Designing a nanobody against an MmcQ/YjbR family protein

How does a binder cover greasy side chains when charged ones lie right beside them? Burying nonpolar surface is favorable, but taking water from a charge is costly unless a polar partner replaces it. That is the problem at this largely helical site on an MmcQ/YjbR family DNA-binding protein from an Acidimicrobiales bacterium. All structures and binding effects here are predicted by computation, not measured in a laboratory.

The target: MLNKLRSVVLSLPGVEERVSHHAPSFYVRSKSFCRFHDVEFGSDDRVALWCRAPSGAAAELSTAEPERFFQPTPSASGVFADWLGVYLDTVGSDAPDWKELGAMLEEAYRLVAPKRLAAELDQR

The starting nanobody: EVQLVESGGGLVQPGGSLRLSCAASGFNIGVYAIAWFRQAPGKEREGVSGISTATGRTYYADSVKGRFTISSDNAKNTVYLQMNSLRPEDTAVYYCARSLLWSLRILDPSDADYWGKGTLVTVSS

Predicted starting complex, target first:
């Protein structure tokens, strides 16, 4: 699952992988937009990714579709309100839909990437 | 209860203009994509224009490029379609619809999960 995630996000212009807080994390110019979590990388018992999302998206989507989405780090301060948790290990489903996940991760990238780099993606 | 309410339809002469509004309630448009579709009598529903409200990316069918402009006012939870240089072939019921922000085909009606009831636009002399 992590290698598939790498193949998707590292194809985006200017993306680098780093380890941050014991998890694989993906950055464009110093801004992170995606993190991978499983038991090996600090998850309790689920395989998931965290990605950037519009403010309020995590709360709204986790309420509407709690089997797919969650709030990665619920906090009284709301520090991670701009991050969406996405389960990758849904029970009773086939392998994750990497076309949908790829589109989701591209939107996360566009929220933080410099416009010049995002424009390279539009030219492909 | 998710609702999308279209308004601004009516009768207009060829070459005229109309502005459609899509007022959303029960959800925040800023976390979704919103698109306009239209259906003329005896024809299939077709995509017209869409917007990713978080990033501001816009999408247009070839038949309306340069004539129609989509925009959003996220504070009012509303999407607009400015329709200029209207032609008789633009006559249709216009629907506003919601899809996920990352919809792969924002102008494909199968990607939408909620629909408004539609507003009629008639372009006729």
């Amino acid at each position: 699952m992590l290698n598939k995630l790498r193949s998707v996000v590292l194809s985006l212009p200017g993306v680098e992988e780093r380890v941050s807080h014991h998890a694989p994390s993906f950055y464009v110019r110093s801004k992170s937009f995606c993190r991978f979590h499983d038991v090996e990388f600090g998850s309790d018992d689920r395989v998931a990714l965290w990605c950037r999302a519009p403010s309020g998206a995590a709360a709204e989507l986790s309420t509407a579709e709690p089997e797919r989405f969650f709030q990665p780090t619920p906090s009284a301060s709301g520090v991670f309100a701009d991050w969406l948790g996405v389960y990758l290990d849904t029970v009773g489903s086939d392998a994750p839909d990497w076309k949908e996940l790829g589109a989701m991760l591209e939107e996360a990238y566009r929220l933080v990437a410099p416009k010049r780099l995002a424009a390279e993606l539009d030219q492909r | 209860e998710v609702q999308l309410v279209e308004s601004g339809g009516g009768l207009v002469q060829p070459g005229g203009s109309l502005r459609l509004s899509c007022a959303a309630s029960g959800f925040n448009i800023g976390v979704y994509a919103i698109a306009w579709f239209r259906q003329a009598p005896g024809k299939e529903r077709e995509g017209v224009s869409g917007i990713s409200t978080a990033t501001g990316r816009t999408y247009y069918a070839d038949s309306v490029k340069g004539r129609f402009t989509i925009s959003s006012d996220n504070a009012k939870n509303t999407v607009y379609l400015q329709m200029n240089s209207l032609r008789p072939e633009d006559t249709a019921v216009y629907y506003c619809a919601r899809s996920l922000l990352w919809s792969l085909r924002i102008l494909d009606p199968s990607d939408a999960d909620y629909w408004g009831k539609g507003t009629l636009v008639t372009v006729s002399s």

Numbering runs sequentially along each chain, without an antibody scheme. Every change is in the binder, mostly in its recognition loops, CDR1 to CDR3. Each mutant is built from, and compared with, the best design so far, called the working design.

Q: What does W102K do in CDR3?

A: It ranks worse and is dropped. The tryptophan lies against target L61, F69, L84, E100, A103 and M104, and hydrogen-bonds to E100. With lysine, no reliable binding arrangement emerges. A thin, charged chain probably cannot replace a broad ring on this mostly nonpolar patch.

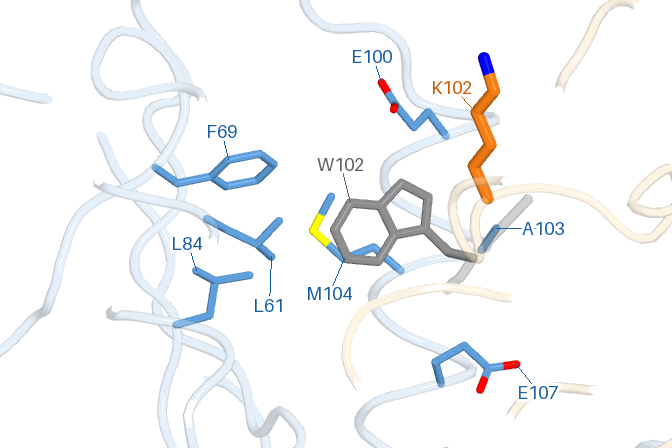
W102K overlaid on the earlier pose, with the old side chain gray, the new one orange, and target residues including L61, F69 and M104 blue. In every panel, a dashed line is a polar contact in that particular model; the discussion ignores those that don't recur across predictions.

Q: How does G30S fare in CDR1?

A: Predicted binding is weaker, so glycine stays. It only grazes target P54, yet the serine mutant cannot be placed with confidence. The loop may need a backbone shape that glycine adopts more easily.

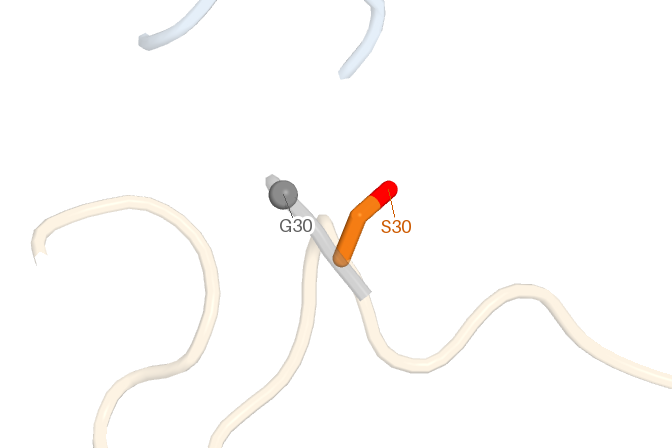
G30S, with no target residue near enough to draw.

Q: What about N28I in CDR1 with L104K in CDR3?

A: The pair ranks lower and is discarded. Binder N28 brushes target S55 and E60, while binder L104 rests on target K99 and A103. The mutant's placement is uncertain. A new lysine beside K99 could be repelled, but either change may be responsible.

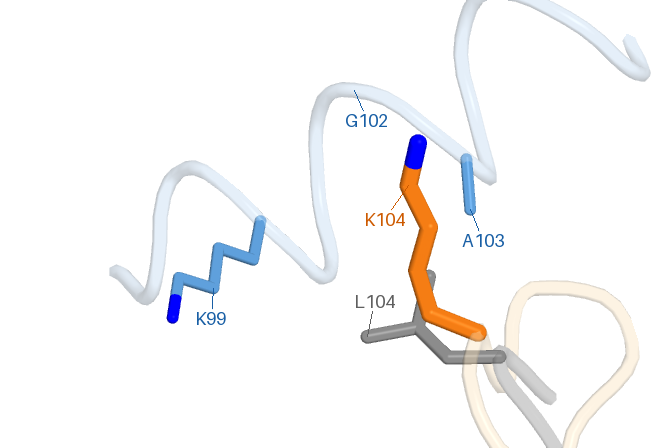
L104K near target K99, G102 and A103.

Q: What follows from T55P in CDR2?

A: It is predicted to impair binding and is not kept. Threonine sits against target L111, and the proline mutant finds no dependable pose. Proline restricts the backbone and lacks an amide hydrogen, which may distort the loop.

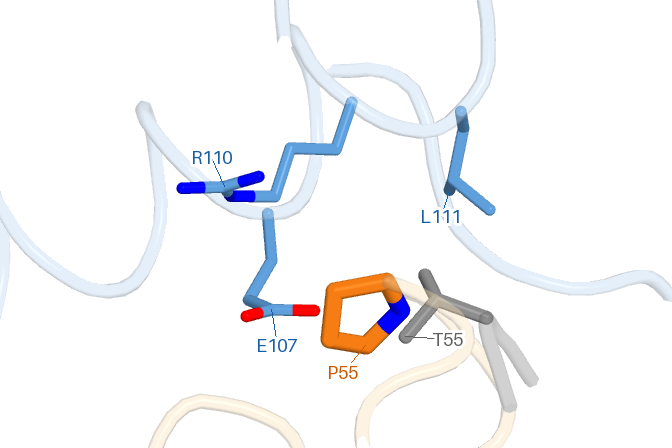
T55P overlaid on the earlier pose, beside target E107, R110 and L111.

Q: How does L101F compare in CDR3?

A: It ranks better and enters the working design. Leucine contacts target P54 and E107; phenylalanine keeps these and adds A53 and A57. Covering those small nonpolar residues plausibly outweighs binder W102's loss of contact with target L84.

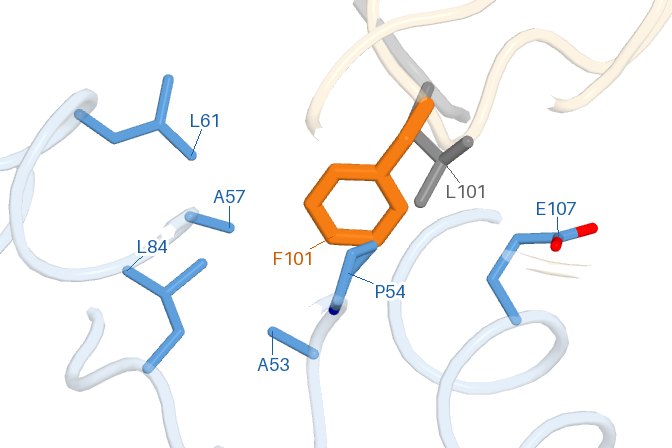
L101F among target A53, P54, A57 and E107.

Q: Suppose we combine N28H in CDR1 and A54M in CDR2?

A: This mutant ranks worse and is set aside. In the working design, binder N28 has a backbone hydrogen bond with target E60, and binder A54 nestles against target P54. With both enlarged, the model settles on no clear pose. Crowding is possible, though we cannot say at which position.

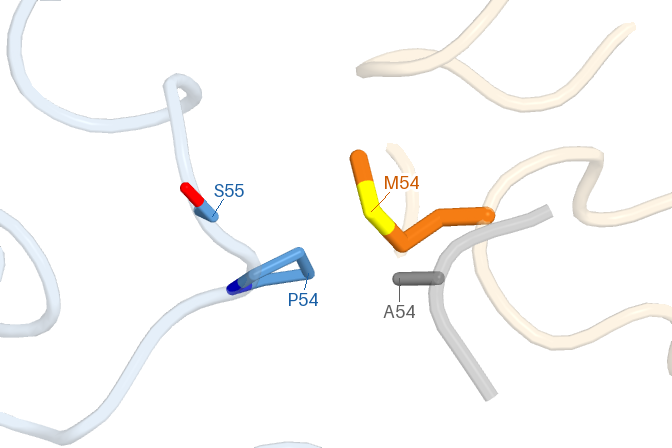
A54M beside target P54 and S55.

Q: What happens with W102Y in CDR3?

A: The ranking is about the same, and tryptophan stays. Tyrosine gives up target L61 and F69 but still covers E100, A103 and M104 and hydrogen-bonds to E100. Unlike lysine, it offers a ring along with a hydrogen-bond donor, which appears sufficient in this pose.

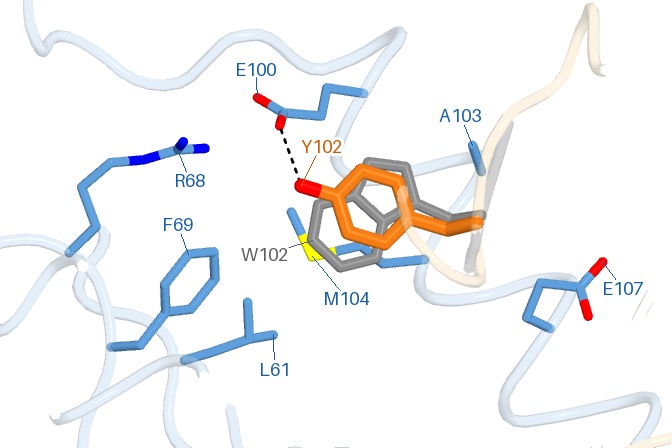
W102Y among target L61, F69, E100, A103 and M104.

Q: And F101L with D111N, both in CDR3?

A: Predicted binding is far weaker, and neither is kept. The ring covering target A53, P54, A57 and E107 is gone, and no trustworthy pose remains. Binder D111 has no lasting target contact. Yet this mutant is simply the starting design plus D111N, so the aspartate may matter indirectly, perhaps by supporting the loop.

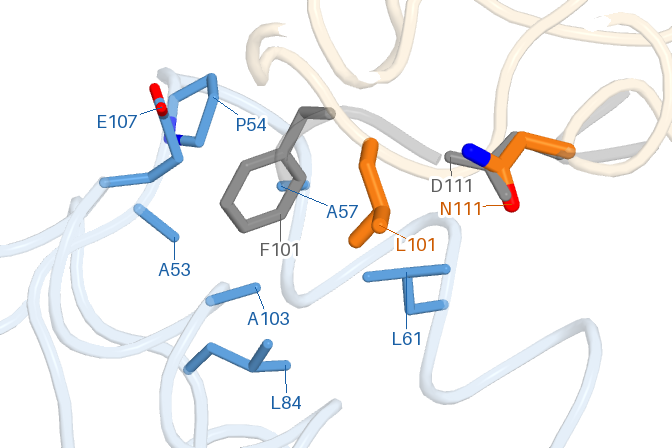
F101L and D111N overlaid on the earlier pose, with target A53, P54, A57 and E107.

Q: What does A54L do in CDR2?

A: It ranks far lower, so alanine remains. Its methyl group fits against target P54, whereas leucine leaves the complex poorly defined. Taken with the methionine mutant, this suggests little room here.

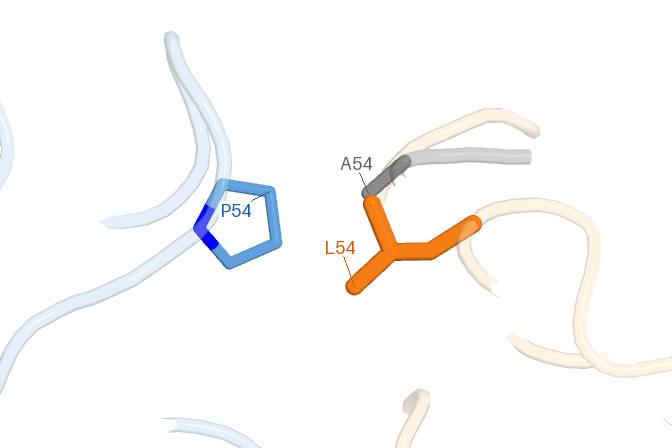
A54L next to target P54.

Q: Now, T55V in CDR2 with S103F in CDR3?

A: Together they are predicted to improve binding, and both carry forward. Binder S103 has no persistent partner, but phenylalanine lies across target A103, M104 and E107. Binder position 55 stays peripheral, its light touch moving from target E107 and L111 to P54 and L111.

The pose also shifts. Binder F101 leaves target A53, P54 and E107 for F69 and E100, binder W102 now lies toward target P54, and binder R57 gains a salt bridge to target E107. The added ring is a tempting explanation, but neither change is tested alone.

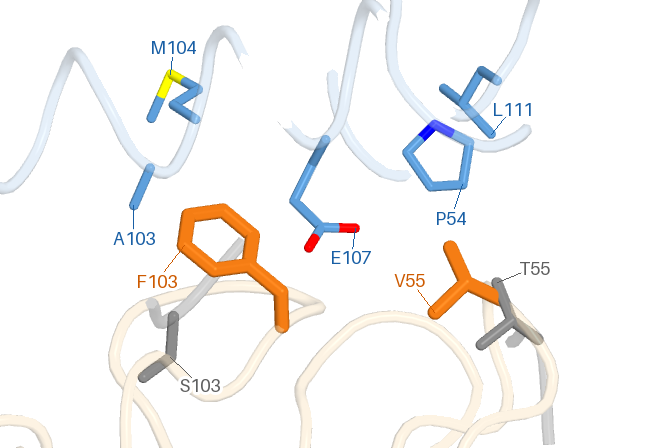
S103F and T55V, with the old binder overlaid on the new pose, near target P54, A103, M104, E107 and L111.

Q: What comes of F27Y in CDR1 with W102V in CDR3?

A: The mutant ranks far worse and is dropped. Binder F27 merely skims target E60, while W102 now spans target A53, P54, A57, L61, L84 and E107. No convincing pose survives. Valine's inability to fill that space is the likelier cause, although F27Y may contribute.

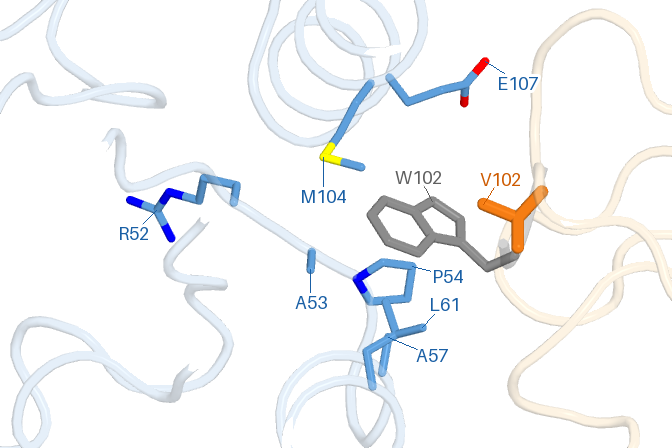
W102V overlaid on the earlier pose, among target A53, P54, A57, L61 and E107.

Q: How does V31L fare in CDR1?

A: Predicted binding is much weaker, and valine stays. It sits against target G56, A57 and E60, where a helix begins. The leucine mutant has no assured placement, perhaps because valine's compact shape suits this shallow surface better.

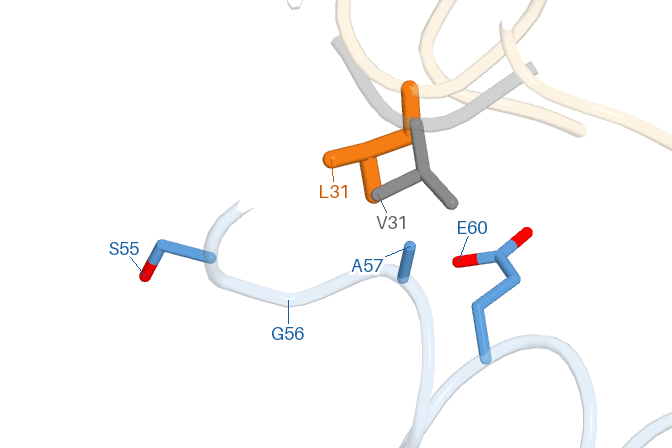
V31L facing target G56, A57 and E60.

Q: What is the effect of L100K in CDR3?

A: It ranks far higher and joins the working design. Both leucine and lysine make only glancing contact with target L61 and E100, so the contacts do not explain the gain. Longer-range attraction to the target's glutamates is possible, but no salt bridge appears.

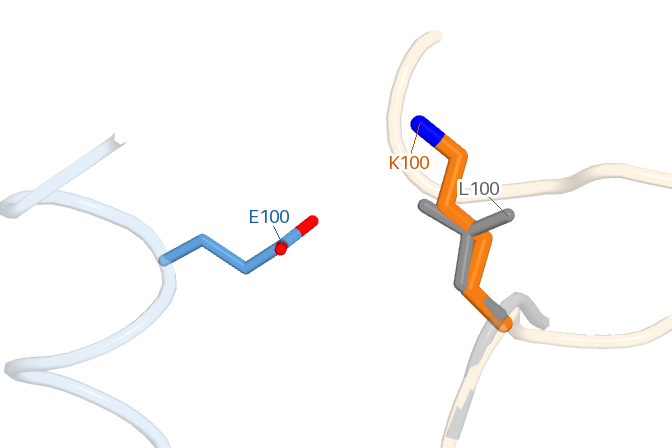
L100K near target E100.

Q: What if V31F in CDR1 accompanies F101L in CDR3?

A: The combination is predicted to impair binding and is discarded. Binder F31 contacts target G56 and E60, losing valine's hold on A57. Binder L101 meets the same target residues as the ring does, L61, F69, E100 and M104, with a smaller side chain. Binder Y32 gains a hydrogen bond to target E60 but loses L61, and binder W102 loses target A57. Looser nonpolar packing may be the cost, from either change or both.

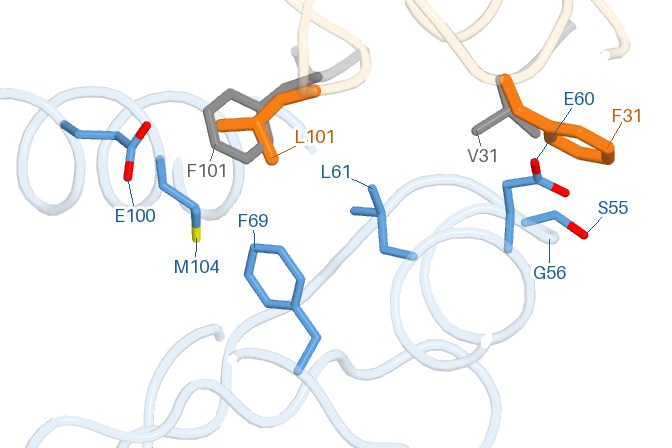
F101L and V31F with target G56, E60, L61, F69 and M104.

Q: How about Y32F in CDR1 with F103S in CDR3?

A: This pair ranks far worse and is not retained. Without its hydroxyl, binder residue 32 still lies on target E60 and L61. Serine at binder 103, however, loses target M104 and E107 and scarcely reaches A103. That points toward the missing ring, without clearing Y32F.

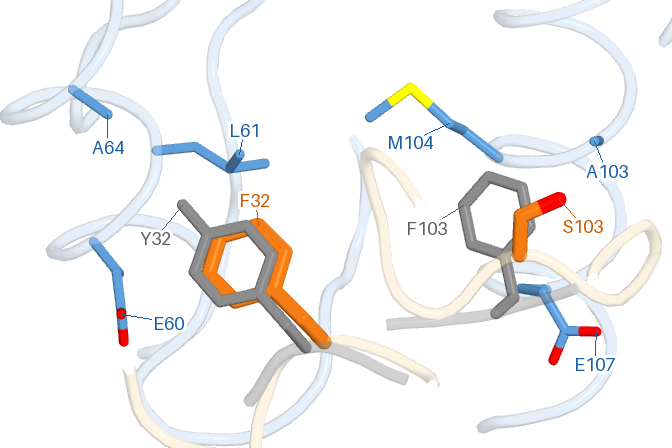
Y32F and F103S with target E60, L61, A103, M104 and E107.

Q: What do F27R in CDR1 and S99G in CDR3 do?

A: Predicted binding is stronger, and both are kept. Where binder F27 only brushes target E60, arginine forms a salt bridge. Binder N28 and Y32 also gain hydrogen bonds to that glutamate. Neither serine nor glycine at binder 99 makes steady contact. Better pairing of E60 is the natural reading, though glycine could help by reshaping CDR3.

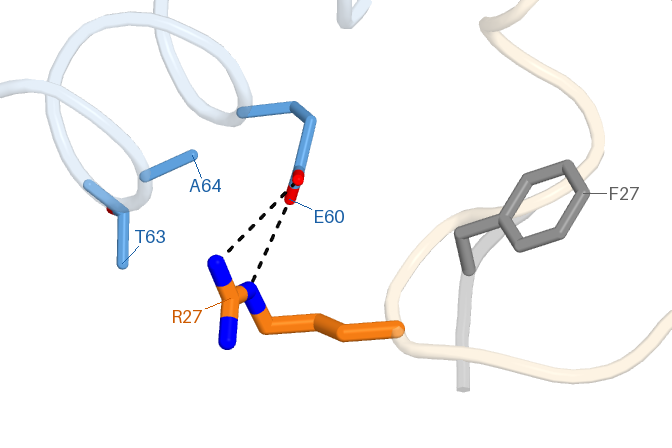
F27R near target E60, T63 and A64.

That mutant is the best design overall. It carries F27R, T55V, S99G, L100K, L101F and S103F, ranks far better than the start, and has a confidently predicted interface.

The final nanobody: EVQLVESGGGLVQPGGSLRLSCAASGRNIGVYAIAWFRQAPGKEREGVSGISTAVGRTYYADSVKGRFTISSDNAKNTVYLQMNSLRPEDTAVYYCARGKFWFLRILDPSDADYWGKGTLVTVSS

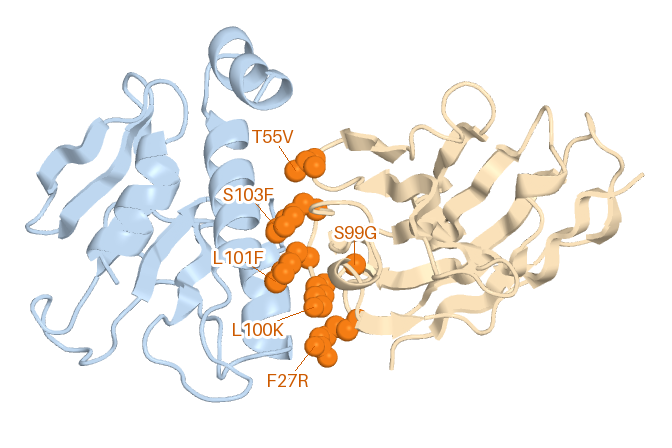
The final complex, with the target pale blue, the binder pale orange, and side chains that differ from the start as orange spheres.

So what does this target want? The predictions favor an aromatic core at binder positions 101 to 103. F101 covers target L61, F69 and M104, W102 reaches from target P54 to L84, and F103 lies along the helix bearing target A103 and E107. Tyrosine is tolerated at 102, though it is tried only in the earlier pose.

Around that core, they favor polar partners for the glutamates: binder R27, N28 and Y32 for target E60, and binder R57 for target E107, despite the like charge of target R110 nearby. Lysine is strongly favored at binder 100, for reasons that remain uncertain.

They also favor keeping binder G30, V31 and A54 compact, and disfavor proline at 55, lysine at 102, and mutants that strip rings from the core. The pattern is broad rings over the nonpolar surface, small residues where the fit seems close, and positive charges or hydrogen-bond donors near the acidic rim.